The target is the bacterial addiction module toxin RelE: MPQSERPLIWVGSSRRDLRGFPRQVRREIGQALFAAQQGETDPAAKPLKGFGGRFVVEIIADHADDTWRAVYTVRFPEAIYVLHAFQKKSKRRIVTPKKDMDLIHRRLAEAERLHRERQN

The starting design is a 63-residue minibinder: MEEFLKEYLTAEQIKKLIEKIKKAMEKGEEAVDQTLEQYEVFAGLDPKFEEKLRELVESLKKQ

Backbone model:
């Protein structure tokens, strides 16, 4: 039972960045994160390629002509770690920019460190 | 207050939230706090959400 209701841990500036998104985007991302805390996967959430599995998940929210993303991981059983949130203005291809991928990798390592600290 | 919550929660989620708060009030303030923490994602995204949750709790206490 406890593993189906995981708390959120906000890594880096992820909470502050999300608070800057339009309200409708925040509502959609909030619903997807709420579902993740219940052990569910919202229809707007899919595995993010490049992480060797299905543990790193991106939430995609479209609003007006822009696309908004939030990335979380379910790799660690004690919490949902929110790694990054960003806006993607160009849609020529559905490709996460390198700078955002690099930040997600760094914050996943931070989440692993936080996880190990909680394993005392 | 319910109209603000609908900007983030479905009607069914609001109904379930109210039921959880009522049950938690029977157990005490710590249980109420723990119930509200289940909705921390929305409080984190909008500080008015936490304010409205506290107003909802007070409203239910006055029934």
């Amino acid at each position: 039972m406890p593993q189906s209701e995981r708390p959120l841990i906000w890594v880096g500036s992820s909470r502050r960045d999300l608070r800057g998104f339009p309200r409708q985007v925040r509502r959609e991302i909030g619903q997807a994160l709420f579902a993740a805390q219940q052990g569910e996967t919202d229809p707007a959430a899919k595995p993010l390629k490049g992480f060797g599995g299905r543990f790193v998940v991106e939430i995609i929210a479209d609003h007006a002509d822009d696309t908004w993303r939030a990335v979380y991981t379910v790799r660690f059983p004690e919490a949902i770690y929110v790694l990054h949130a960003f806006q993607k203005k160009s849609k020529r291809r559905i490709v996460t920019p390198k700078k955002d991928m690099d930040l997600i990798h760094r914050r996943l390592a931070e989440a692993e460190r936080l996880h190990r600290e909680r394993q005392n | 207050m319910e109209e603000f919550l609908k900007e983030y929660l479905t009607a069914e989620q609001i109904k379930k939230l109210i039921e959880k708060i009522k049950k938690a009030m029977e157990k005490g303030e710590e249980a109420v706090d723990q119930t509200l923490e289940q909705y921390e994602v929305f409080a984190g995204l909008d500080p008015k959400f936490e304010e409205k949750l506290r107003e909802l709790v007070e409203s239910l206490k006055k029934q």

The site is a mostly helical surface of RelE where nonpolar residues lie beside a cluster of arginines. The binder's third helix sets Y39, V41 and F42 against target F34, with V41 also reaching L8, G30 and L33. In the following loop, binder L45 rests on target L18 and binder D46 pairs with target R26. All structures and binding effects here are computed, not measured. Each variant is built on the baseline, the best design up to that point.

## Variant 1: Q34N

Q34N is predicted to bind more strongly than the starting design. Binder Q34, in helix 3, has no stable contact, whereas the shorter asparagine packs against target P7. The binder repositions: its first helix loses contacts with target R26 and R27, but its E37 gains a hydrogen bond to target W10 and a salt bridge to R15. The benefit probably comes from this new seating. Q34N enters the baseline.

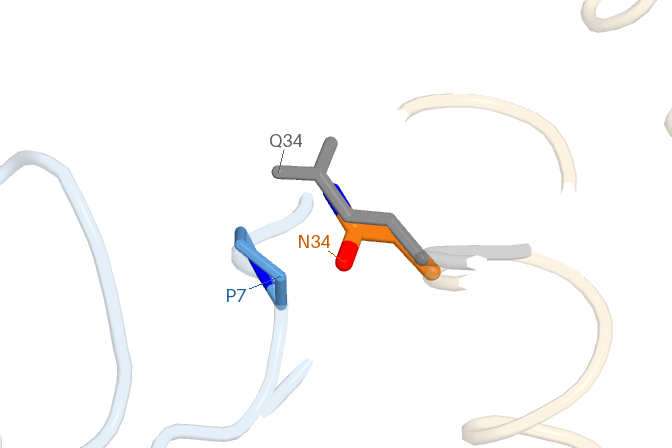
Q34N beside target P7, with the old binder overlaid on the new pose; the old side chain is gray, the new one orange and the target blue. Dashes in these pictures mark polar contacts in a single prediction; a bond that most other predictions lack is treated as absent in the text.

## Variant 2: A43K

With A43K, the modelled hold on the target is much looser. Binder A43, in helix 3, only grazes target R27, and the lysine only grazes R15. The binder shifts, losing its N34 and E37 contacts. A positive charge may be unwelcome among these arginines.

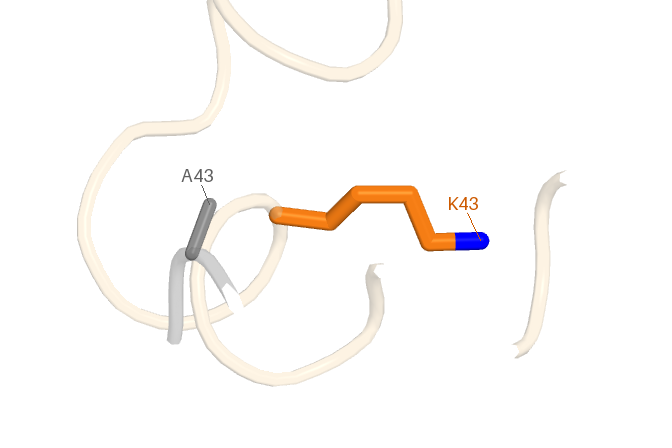
A43K, with the old binder overlaid on the new pose and no target residue near enough to draw.

## Variant 3: V41Q

V41Q likely ranks far below the baseline. Binder V41 nestles among target L8, W10, G30 and L33; with glutamine, no reliable pose emerges. A longer, polar side chain presumably fits this nonpolar patch poorly.

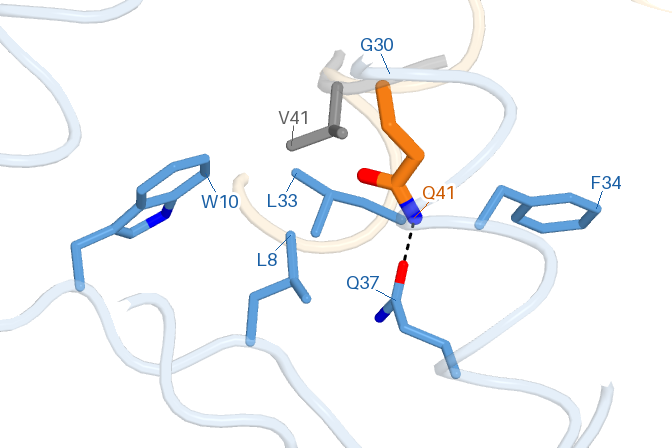
V41Q with target L8, W10, G30 and L33.

## Variant 4: Q38E

Predicted binding deteriorates with Q38E. Binder Q38, in helix 3, lies against target F34 and Q37. Glutamate gives up that packing and brings a negative charge near target E5, suggesting repulsion.

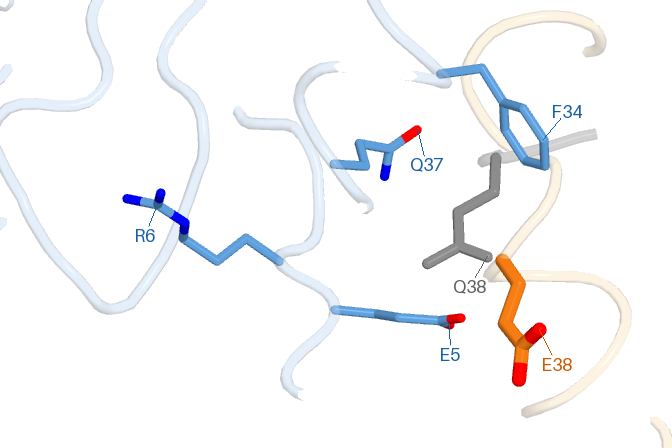
Q38E with target E5, F34 and Q37.

## Variant 5: Q38S

Q38S shows improved binding in the model. Serine keeps the contact with target F34 and replaces packing on target Q37 with a hydrogen bond. A small, neutral hydroxyl seems to suit this spot, and S38 joins the baseline.

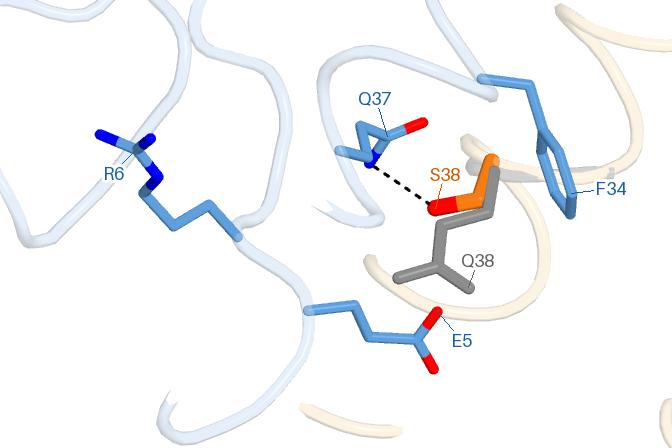
Q38S with target E5, F34 and Q37.

## Variant 6: E37K/S38N

E37K/S38N is predicted to be a much weaker binder. Lysine loses the links from binder E37 to target W10 and R15, and binder N34 leaves target P7. Asparagine preserves the contacts of S38, so the charge reversal is the likelier cause, though neither change is tested alone.

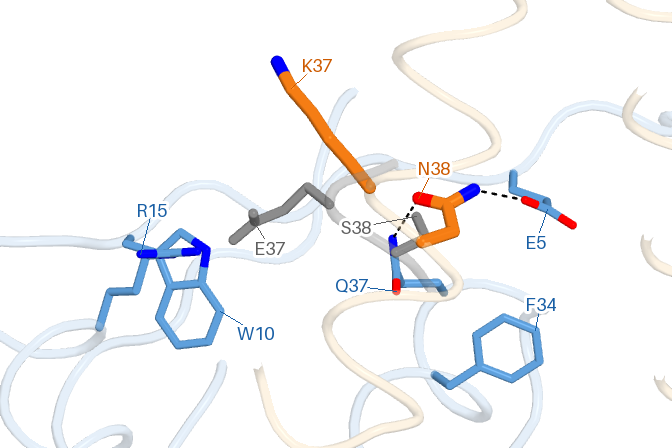
E37K/S38N with target W10, R15, F34 and Q37.

## Variant 7: E40W

E40W greatly loosens the computed hold. Binder E40, in helix 3, forms a salt bridge with target R15, whereas tryptophan lies across R15 and R19. Binder L45 loses R15, and binder E50 loses its bridges to these arginines. The large ring appears to crowd out its neighbours.

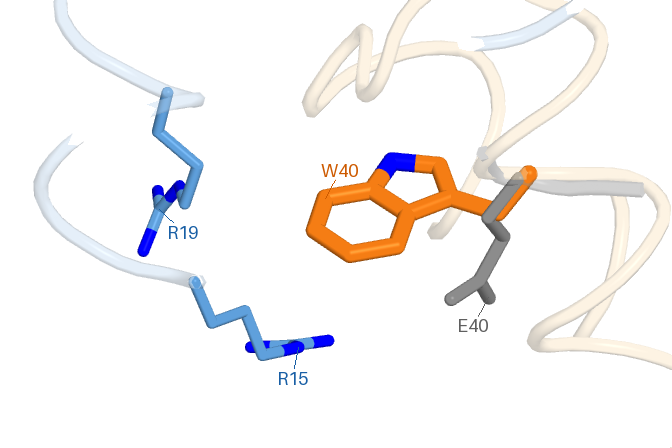
E40W with target R15 and R19.

## Variant 8: D46H

With D46H, the binder likely falls well below the baseline. This loop aspartate now pairs with target R23, while histidine merely brushes R26. Being mostly uncharged, histidine is probably a poor substitute for the salt bridge.

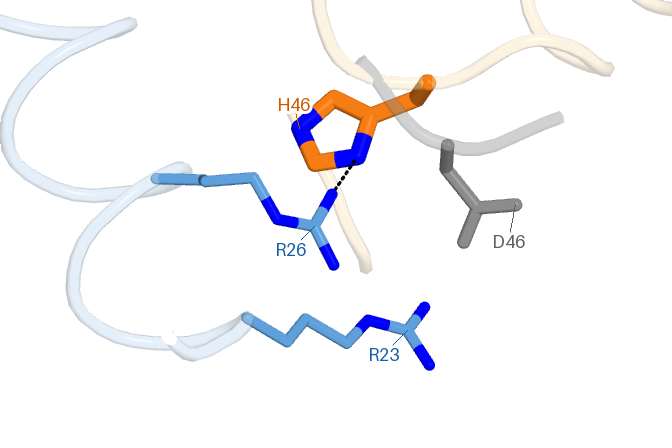
D46H with target R23 and R26.

## Variant 9: F42N

Modelled binding declines with F42N. Binder F42, in helix 3, packs against target Q31 and F34 and makes a backbone hydrogen bond with R27. Asparagine retains only the F34 contact, and may be too small and polar to cover that ring well.

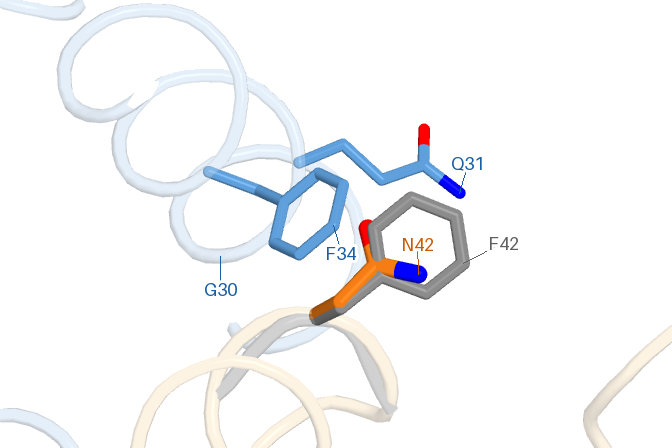
F42N with target G30, Q31 and F34.

## Variant 10: A43W/G44E

A43W/G44E shows sharply reduced binding in the prediction. Tryptophan hardly reaches target R19. In the loop, binder G44's backbone hydrogen bond to target R26 gives way to glutamate contacts with W10 and R15. The binder shifts, and its E37 loses those same partners. Either change could be responsible.

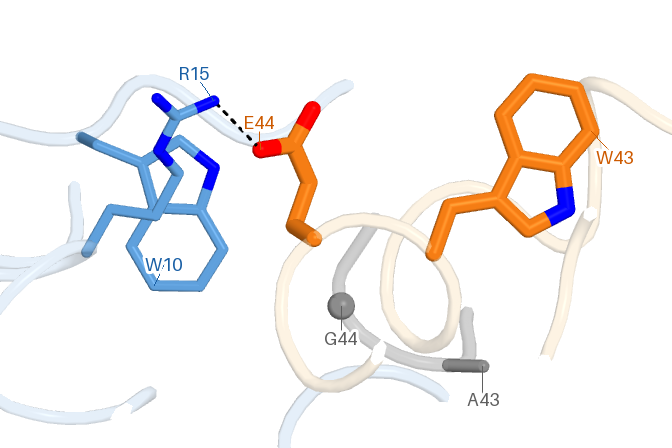
A43W/G44E with target W10 and R15, the old binder overlaid on the new pose.

## Variant 11: N34V

N34V is expected to bind far more weakly. Valine fails to keep the asparagine's contact with target P7, and the binder moves, detaching its E37 from target W10 and R15. Since glutamine also lacks the P7 contact, asparagine's particular size and polarity may matter.

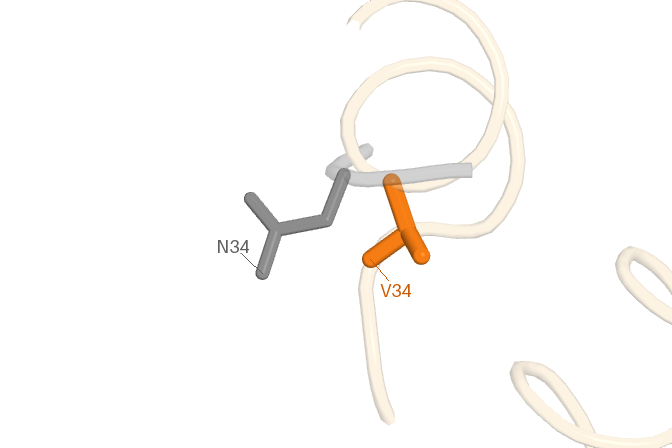
N34V, with the old binder overlaid on the new pose and no target residue near enough to draw.

## Variant 12: E30L/E50Q

The predicted hold of E30L/E50Q is much looser. Binder E30, in helix 3, pairs with target R118, and binder E50, in helix 4, with R15 and R19. Neither neutral replacement finds a lasting partner, and the binder slips, losing its N34 and E37 contacts. Lost charge pairing is a plausible cause, but the changes cannot be separated.

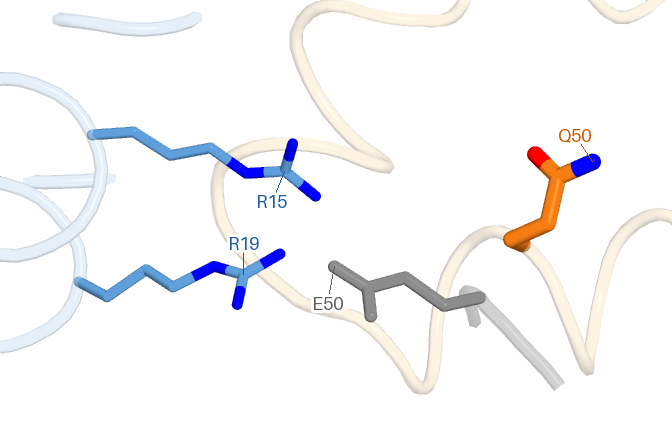
E50Q with target R15 and R19.

## Variant 13: E50D

E50D likely ranks far below the baseline. Aspartate keeps the charge but not the salt bridges to target R15 and R19, and the binder again shifts, releasing its N34 and E37 contacts. Glutamate's extra methylene group seems necessary to reach the arginines.

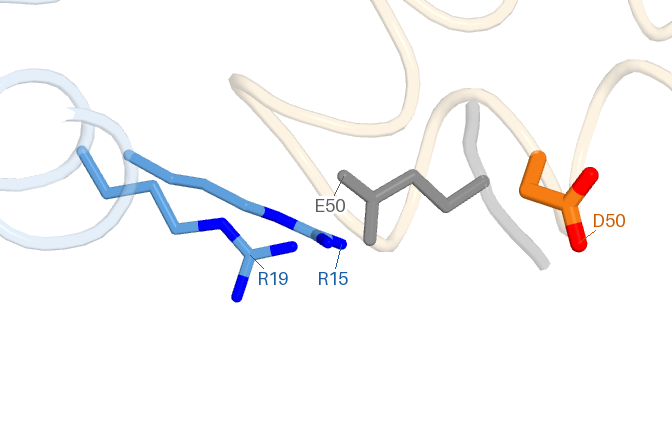
E50D with target R15 and R19.

## Variant 14: A43M

Computed binding worsens with A43M. Methionine packs against target R27, which alanine scarcely meets. The contacts do not explain the decline, but they show that an added contact need not help.

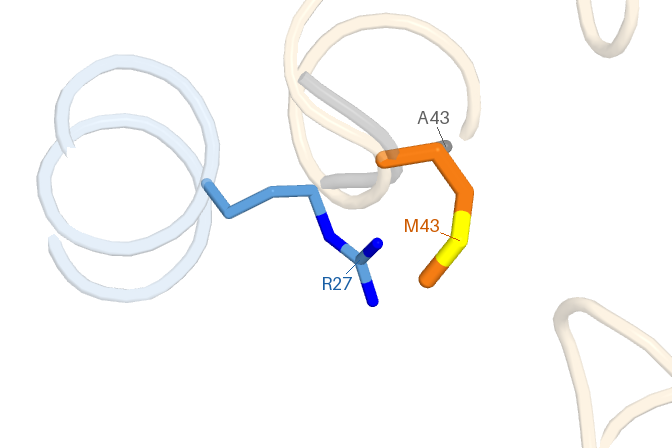
A43M with target R27.

## Variant 15: E37W/Y39I

E37W/Y39I shows greatly reduced binding in the model, which finds no dependable pose. The changes remove the acid that engages target W10 and R15 and the helix 3 tyrosine that rests on target F34. Either loss could unseat the helix.

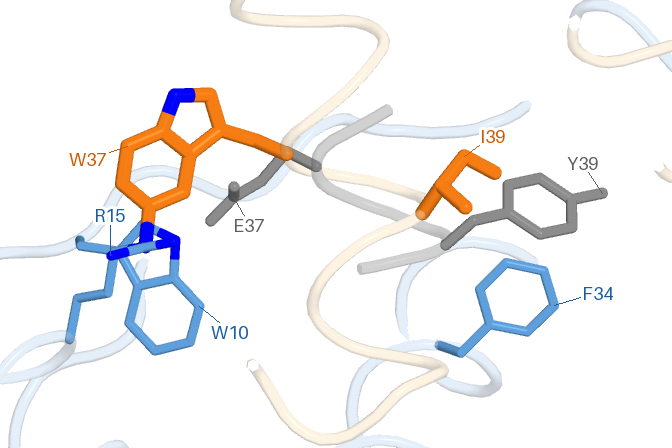
E37W/Y39I with target W10, R15 and F34.

## Variant 16: S38T

S38T is predicted to be a weaker binder. Threonine keeps serine's contacts and adds packing on target Q37, but binder Y39 loses target F34. The extra methyl group may nudge the helix out of place.

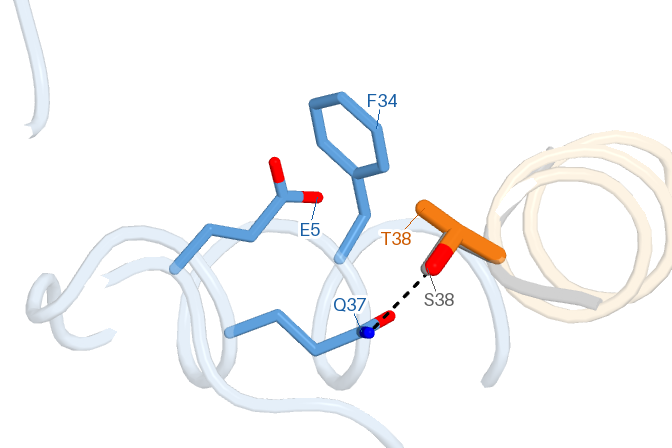
S38T with target E5, F34 and Q37.

## Variant 17: F42A

F42A loosens the modelled hold. Like asparagine, alanine keeps target F34 but loses Q31 and the backbone bond to R27. Nonpolar character alone seems insufficient without some bulk.

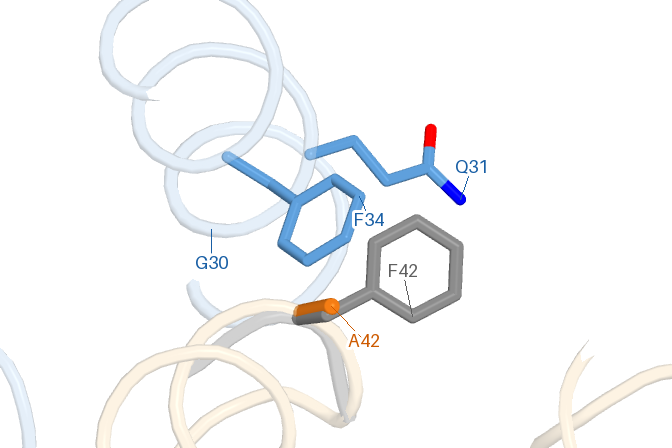
F42A with target G30, Q31 and F34.

## Variant 18: E40V/F42L

With E40V/F42L, the binder likely ranks above the baseline. Valine gives up the salt bridge to target R15, and leucine retains only target F34. Binder Y8 gains a backbone hydrogen bond to target R27, while binder E50 loses R19. These contacts do not readily explain the gain, and neither change can be credited alone. Leucine loses the same contacts as asparagine and alanine, so it may simply cover F34 better. Both changes enter the baseline.

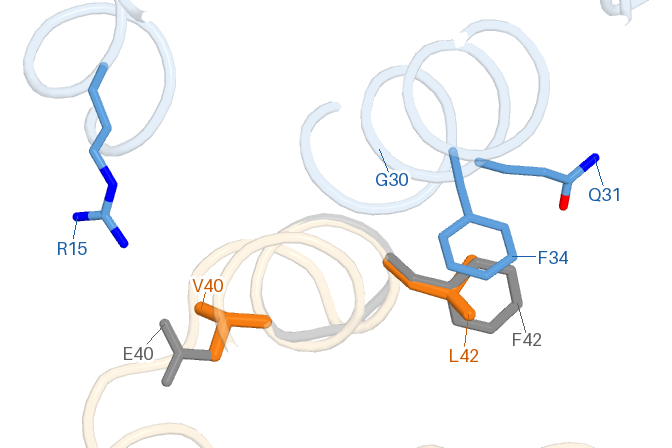
E40V/F42L with target R15, G30, Q31 and F34.

## Variant 19: S38D

Predicted binding deteriorates sharply with S38D. In the current baseline, binder S38 hydrogen-bonds to target E5 as well as Q37. Aspartate keeps the F34 and Q37 contacts but confronts E5 with a like charge, and binder Y8 loses its bond to target R27. As with glutamate here, repulsion is the probable cause.

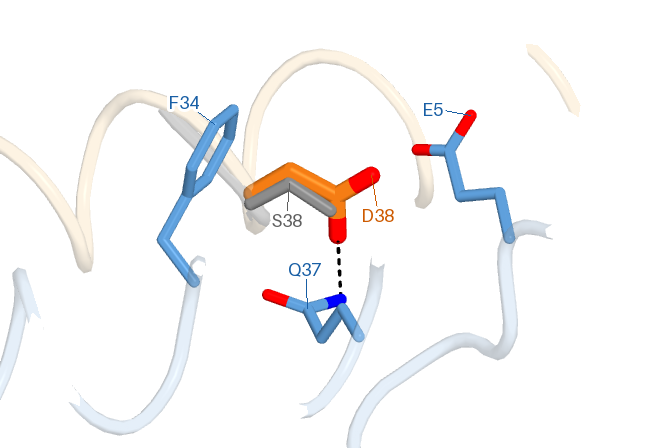
S38D with target E5, F34 and Q37.

## What the target favors

The best design carries Q34N/Q38S/E40V/F42L: MEEFLKEYLTAEQIKKLIEKIKKAMEKGEEAVDNTLESYVVLAGLDPKFEEKLRELVESLKKQ

It is predicted to bind far better than the starting design, with a confidently modelled interface.

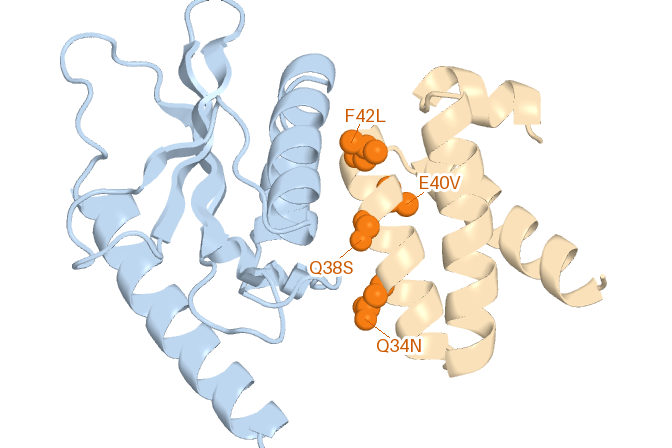
The final complex, with the target pale blue, the binder pale orange and the changed side chains as orange spheres.

The predictions favor a nonpolar centre on binder helix 3: valine at 41 against target L8, W10, G30 and L33, with Y39 and a sizeable nonpolar residue at 42 against target F34. Leucine serves at 42 when accompanied by valine at 40. Beside this centre, they favor asparagine at binder position 34, against target P7, and serine at 38, bonding to target E5 and Q37.

Along the arginines, they favor well-placed acids: binder E37 for target R15 and W10, D46 for R23, and E50, with its full length, for R15. The acid at 40 appears dispensable. The binder's loop completes the interface, with G44 bonding through its backbone to target R26 and L45 lying against R15, L18 and R19.

The changes to avoid, on these predictions, are glutamine at binder position 41, valine at 34, an acid or threonine at 38, tryptophan at 40, a small residue at 42, anything bulky in place of A43, and replacement of the acids at 37, 46 and 50.